Interviewer: A tryptophan juts from a helix of our target, L-2-amino-thiazoline-4-carboxylic acid hydrolase from a Chloroflexota bacterium.

The target reads: MDTSNMTEGQRRMWDQLVTILLYGLEKGLWDMLGEASFAVTNTVGREMLRVMQEAGLQLDQEDPGELVAEIGRRFVADMAIAESFDIEKENSTVALRVHKCLLMDVEKKLLDQGIKPFMCPFLNIAMAALRERTGGATTITQFDVNPETHRCLLRFQLLD

The starting 63-residue minibinder reads: EDYVEEMFRLAANLENAKNKEEYIKALKEALEFLEKYDPDDDDDDKFTIFVKMLKRILKEVLQ

Computed backbone of the complex, before any changes:
Amino acid sequence: MDTSNMTEGQRRMWDQLVTILLYGLEKGLWDMLGEASFAVTNTVGREMLRVMQEAGLQLDQEDPGELVAEIGRRFVADMAIAESFDIEKENSTVALRVHKCLLMDVEKKLLDQGIKPFMCPFLNIAMAALRERTGGATTITQFDVNPETHRCLLRFQLLD
Amino acid sequence: EDYVEEMFRLAANLENAKNKEEYIKALKEALEFLEKYDPDDDDDDKFTIFVKMLKRILKEVLQ
């Protein structure tokens, strides 16, 4: 499909259809693997990061908070996956708050069925990038999805 | 442009797969659909990046 001729309405419908496909993928993986689906997140994150780097993402920031912020900027400014984000770094944690994410409807549909979402570009790519910096020592300690406020909170623990 | 119907069908096939064989078939069909949309490597728009990401994800899941 040639996207250069799409109207704004067609672009929004395309965004929704792509998110529906992502929902089907996550639901199907969960039905097959259950919680073992979370093992997919590391591989998915590395591959998504590579695509972003091939598309010009440069992650040369020394500070982990600034590194996550660069990822957030590309998602908001270049991909319009969310309306806005903010970063808070405290000691060895990085908190990423995301507002009005395109994938919120997908995540709500999964949560309503007792499925913990595991394919979120913010989560997967940020985790992959942080783990490359820390030799794999980064963990996620919080992943809260609030459809009522249209906000997601991701908290990464850096172990150094 | 019938991609709307095709995307709904692909999503339904993934959601309704009853076993691993049906799921793998649905994944392959989704990948084939996305391969029709040949993203230009010089094109940095959201659609191109997102299609590339989905293709990478589907290939990894199919391994």

What kind of evidence do we have?

Designer: Every structure and binding effect here is computed, not measured. Substituted positions are always the binder's, and the residues they touch, including that tryptophan, W14, are the target's.

Interviewer: A11 touches target I20 and L21, Y23 hydrogen-bonds to the backbone of L25 and L29, and K46 pairs with D15. What does A11→G + Y23→L + K46→R do?

Designer: It greatly enhances predicted binding, and this mutant becomes the current lead. R46 keeps the salt bridge and adds hydrogen bonds to the target backbone at M79 and A80. L23 retains packing without the hydrogen bonds, while G11 makes little contact. Arginine's extra donors may help, but no substitution can take sole credit.

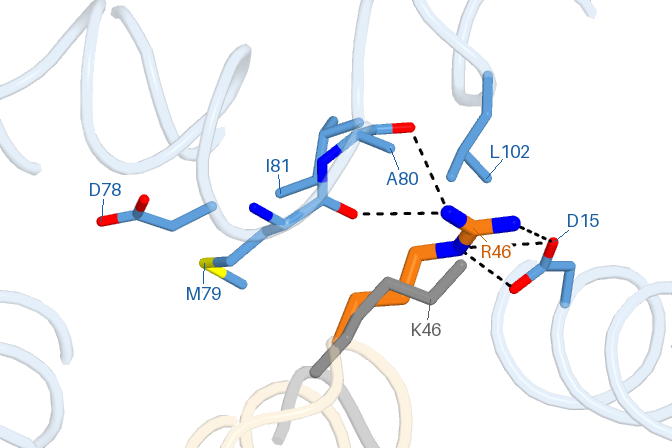
K46→R near target D15, M79 and A80, with the old side chain gray, the new orange and target residues blue. Here and below, any dashes link polar atoms that lie close in one sampled model; the discussion ignores those that don't recur across predictions.

Interviewer: E15 rests on target Y23 and K27, N19 grazes M32, and L54 meets L21. Is E15→Q + N19→V + L54→I stronger, weaker or unchanged?

Designer: Much weaker, by prediction. No reliable bound arrangement emerges, so contacts can't tell us why.

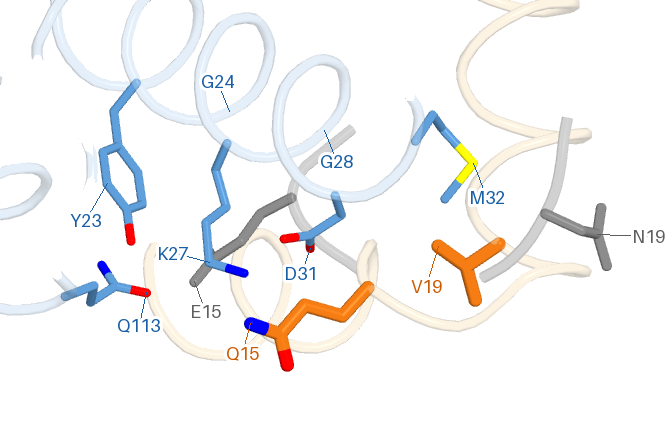
E15→Q + N19→V, overlaid on the lead's pose, near target Y23, K27 and M32.

Interviewer: K20 only brushes target M32. Is K20→A a stronger or weaker binder than the current lead?

Designer: Neither; it's predicted to bind equivalently, and isn't kept. Alanine brushes M32 too, suggesting the long lysine contributes little.

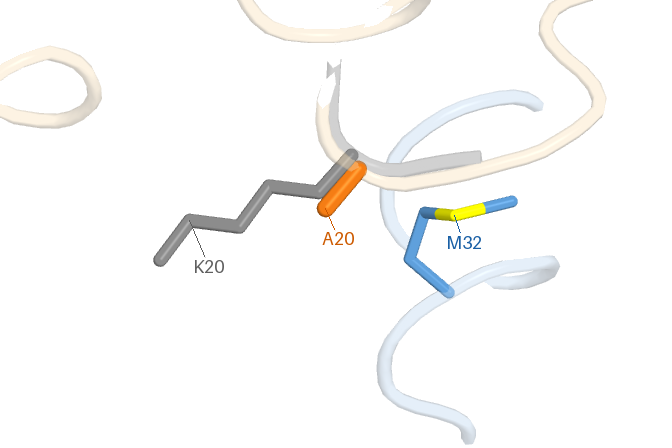
K20→A beside target M32.

Interviewer: Back to E15, against target Y23 and K27. Does E15→W improve binding?

Designer: No, it makes predicted binding worse. Tryptophan keeps Y23 but loses K27. An acid probably suits that lysine's positive charge better than a large neutral ring does.

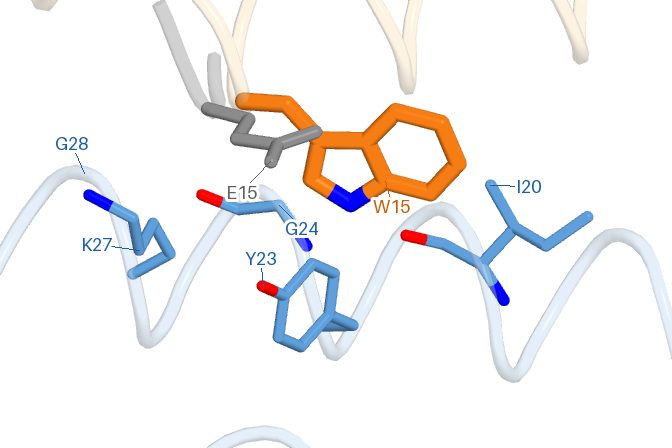
E15→W near target Y23 and K27.

Interviewer: L54, in the third helix, leans on target L21. Tighter or looser after L54→I alone?

Designer: Looser, in the model. Isoleucine meets L22 instead, and binder M53 loses target V51 and M52. Branching closer to the backbone may disturb how this helix seats, even at equal side-chain size.

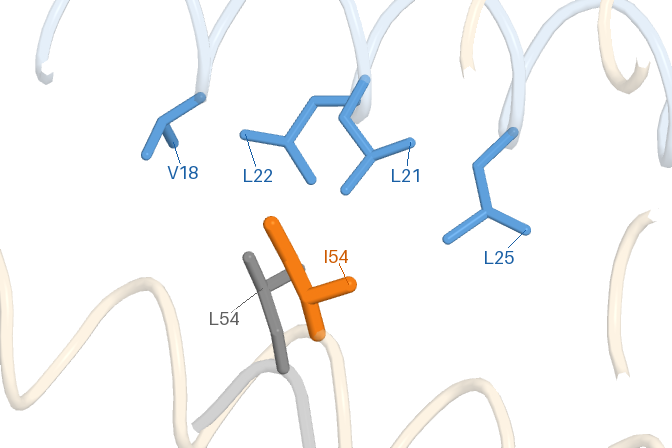
L54→I near target L21 and L22.

Interviewer: D43 touches target T3, I49 touches M79, and I57 nestles among V44, M48 and M119. True or false: D43→L + I49→D + I57→L strengthens binding.

Designer: False; predicted binding gets far weaker, with no trustworthy placement. Putting a charge against oily M79 is a plausible cause, though it isn't isolated.

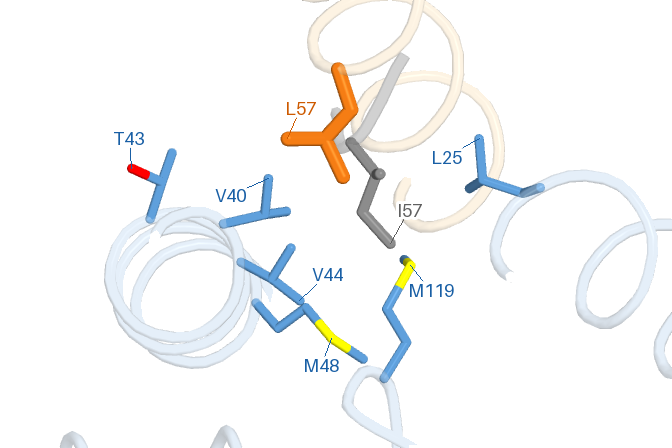
I57→L among target V44, M48 and M119.

Interviewer: E60 lies on target T43, near the similarly charged E47. What does E60→K do?

Designer: It leaves computed binding about unchanged, so glutamate stays. Lysine touches both T43 and E47. Removing the repulsion sounds helpful, but perhaps water already screens these charges.

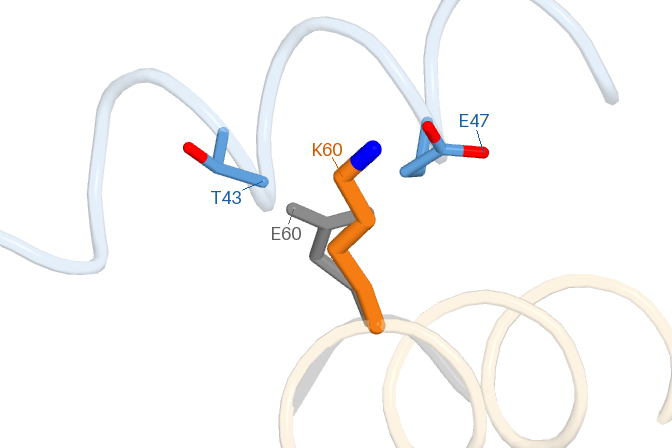
E60→K beside target T43 and E47.

Interviewer: R46 links target D15 with the backbone of M79 and A80. Where does R46→Y fall: stronger, weaker or no change?

Designer: A far weaker predicted binder. Tyrosine hydrogen-bonds to D15 and contacts M79, I81 and L102, but the salt bridge and backbone bonds disappear. This spot apparently rewards a positive group that donates hydrogen bonds in several directions.

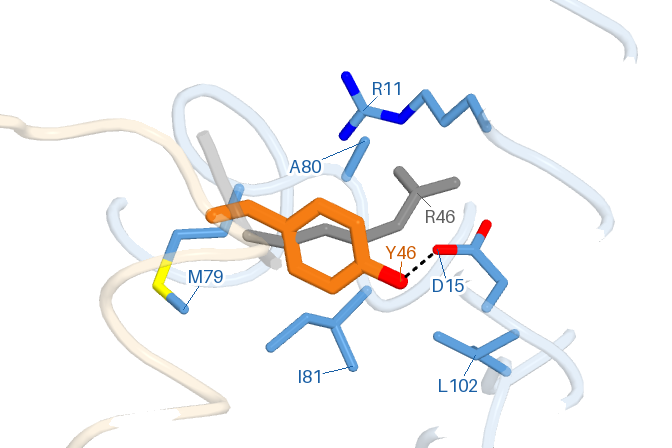
R46→Y near target D15, M79, I81 and L102.

Interviewer: G11 skims target I20, L21 and G24, T48 hydrogen-bonds to T3, and K52 touches V51. Is G11→F + T48→L + K52→I stronger or weaker?

Designer: Much weaker in prediction, without a credible complex. Phenylalanine may not fit where the helices approach closely, and leucine can't make threonine's hydrogen bond, but both explanations are inferences.

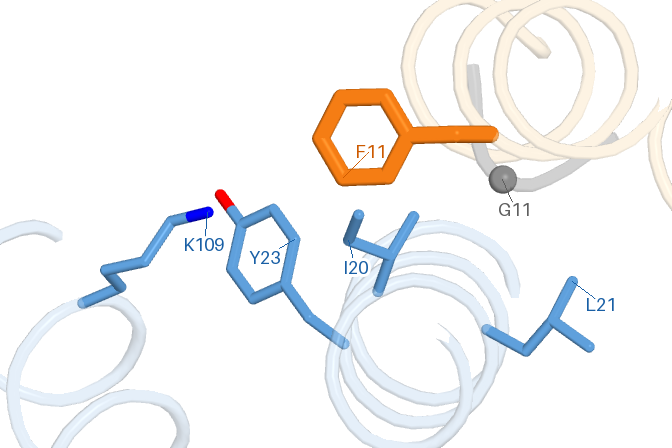
G11→F, overlaid on the lead's pose, near target I20 and L21.

Interviewer: E15 contacts target Y23 and K27, D45 pairs with R11, and F47 lies against W14 and V18. Does E15→F + D45→T + F47→V improve binding?

Designer: No, modelled binding worsens. F15 keeps only Y23, T45 trades the salt bridge for a hydrogen bond to T3, and V47 touches T3, M6 and W14. Losing acids near positive target residues could be the cost.

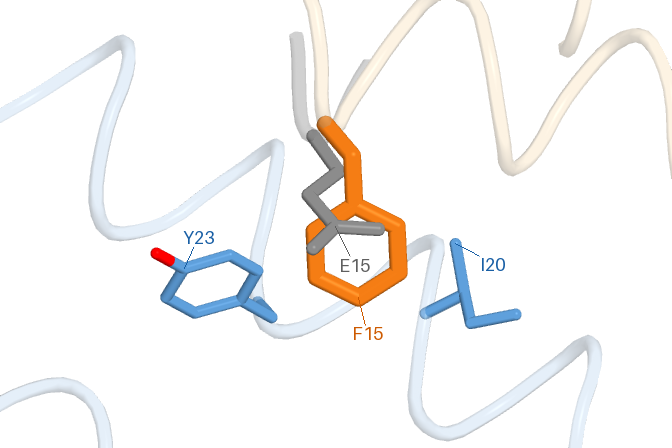
E15→F near target I20 and Y23, with the old binder overlaid on the new pose.

Interviewer: Take F47 alone, on target W14 and V18. Tighter or looser after F47→Q?

Designer: Tighter, by prediction, and this mutant becomes the current lead. Glutamine still touches W14, reaches M6 and R11, and hydrogen-bonds to D15. Its amide probably suits the tryptophan's charged surroundings better than a phenyl ring does.

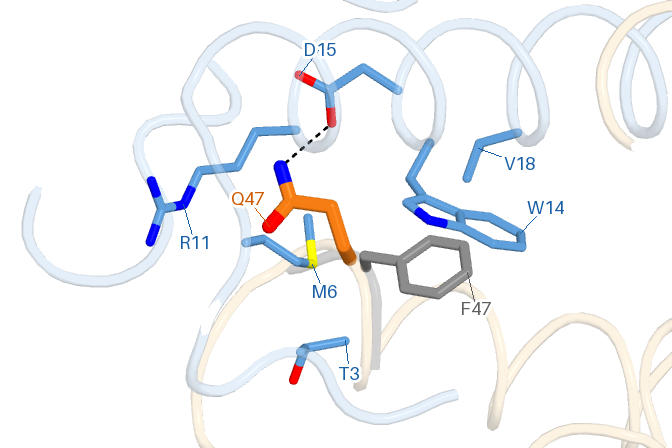
F47→Q among target M6, R11, W14 and D15.

Interviewer: Loop residue D43 hardly reaches target T3 and S4. True or false: D43→L strengthens binding.

Designer: False; predicted binding is essentially unchanged, and the lead stands. Leucine rests on S4, while binder D45 and Q47 gain polar links to target R11, without evident benefit. That points suspicion toward I49→D or I57→L in the earlier triple mutant.

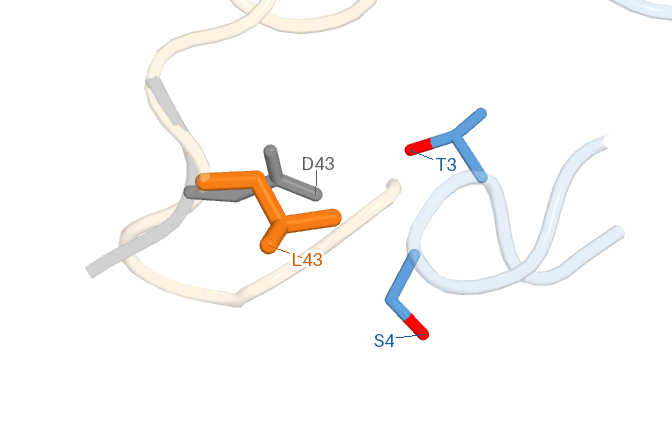
D43→L beside target T3 and S4.

Interviewer: F33 touches target L17, while Q47 hydrogen-bonds to D15 and T48 to T3. What does F33→Y + Q47→N + T48→A do?

Designer: It impairs predicted binding. Y33 only grazes L17, N47 keeps just W14, and A48 has no lasting contact. Asparagine may be too short to reach D15, though the other losses could matter as much.

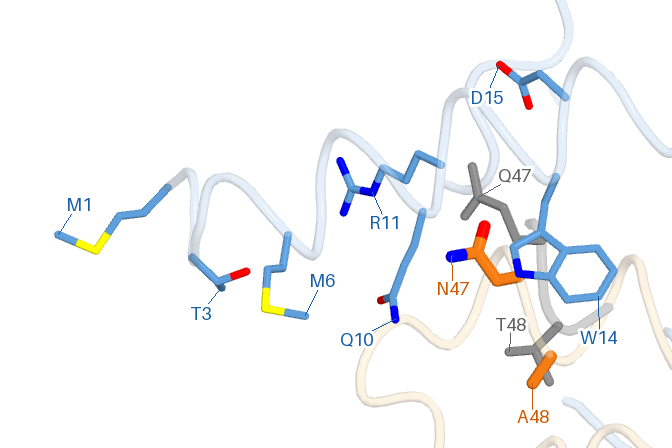
Q47→N + T48→A near target T3, W14 and D15.

Interviewer: Q47 bonds to target D15, M53 sits among M48, V51 and M52, and E60 touches T43. Is Q47→W + M53→V + E60→L stronger, weaker or unchanged?

Designer: Weaker, as computed. W47 hydrogen-bonds to D15 and the backbone of R11, and L60 touches T43 and E47, but V53 loses M52. Valine may underfill that hydrophobic patch, although these effects can't be separated.

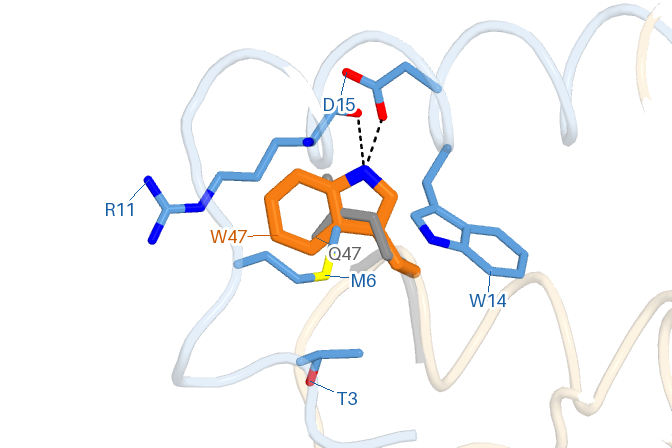
Q47→W near target R11, W14 and D15.

Interviewer: N19, in a loop, just skims target M32. Is N19→S a stronger or weaker binder?

Designer: Neither; expected binding is about equal, so asparagine stays. Serine skims M32 as well, which suggests a peripheral position.

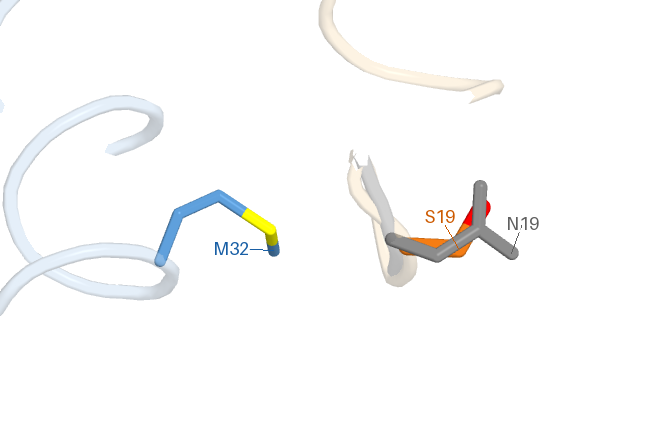
N19→S beside target M32.

Interviewer: F50 presses against target V18 and I81. Does F50→I improve binding?

Designer: No, it's predicted to bind worse. Isoleucine keeps V18 but loses I81, and binder R46 loses its A80 hydrogen bond and L102 contact. The ring probably spans this gap and helps position the arginine.

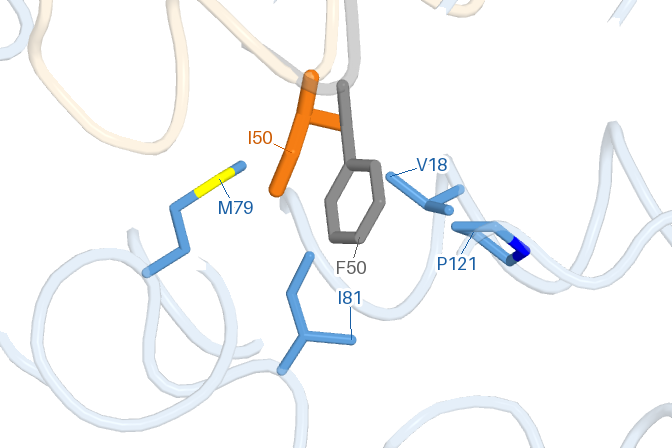
F50→I near target V18 and I81.

Interviewer: Loop residue D38 has only a faint contact with target M1. Tighter or looser after D38→M?

Designer: Looser, in the model. Methionine reaches W14, but binder Y37 loses M1, and R46 loses its D15 salt bridge and M79 backbone bond. The new hydrophobic contact seems to come at the expense of more valuable polar ones.

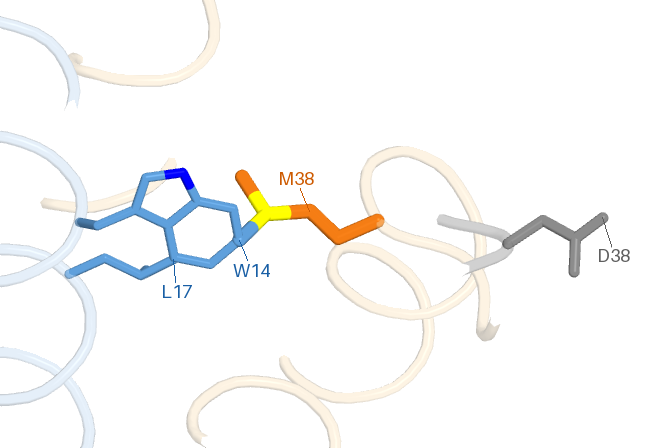
D38→M near target W14 and L17, with the old binder overlaid on the new pose.

Interviewer: F8 touches target I20, F33 touches L17, and R56 forms salt bridges with E47 and E54. True or false: F8→K + F33→L + R56→K strengthens binding.

Designer: False; predicted binding gets weaker. K8 still meets I20, but L33 has no stable contact, and K56 loses the salt bridges and sits near positive R50. Either loss could contribute.

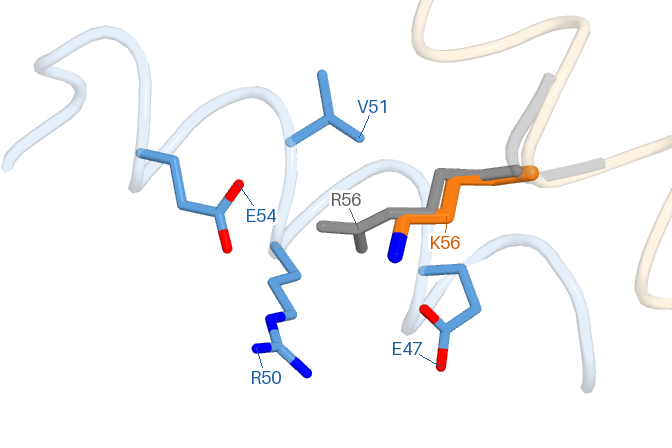
R56→K near target E47, R50 and E54.

Interviewer: Which design comes out best overall?

Designer: The one carrying A11→G + Y23→L + K46→R + F47→Q. It's predicted to bind far better than the start, with moderate confidence in the modelled interface.

Its sequence is: EDYVEEMFRLGANLENAKNKEELIKALKEALEFLEKYDPDDDDDDRQTIFVKMLKRILKEVLQ

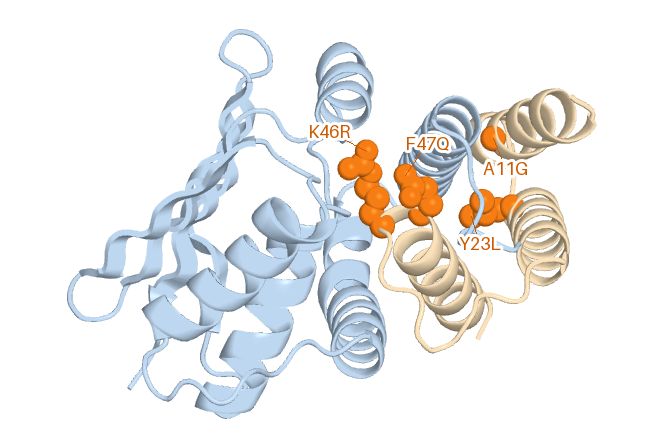
The final complex, with the target pale blue, the binder pale orange and side chains that differ from the start as orange spheres.

Interviewer: So what does this target want from a binder?

Designer: The predictions favor a third helix that begins with long polar side chains: arginine at 46, joining target D15 to the M79 and A80 backbone, and glutamine at 47, beside target W14 and D15. Further along, they favor well-fitted hydrophobic residues, namely phenylalanine at 50 and leucine at 54. In the first helix, glutamate at 15 suits target K27.

Support for binder G11, L23, T48, I49, M53, I57 and R56 is less direct, since they change only in combinations. Positions 19, 20, 43 and 60 tolerate the single substitutions tried. The predictions argue against aromatics at 15 or 46, isoleucine at 50 or 54, and added hydrophobic contacts that cost R46 its polar bonds.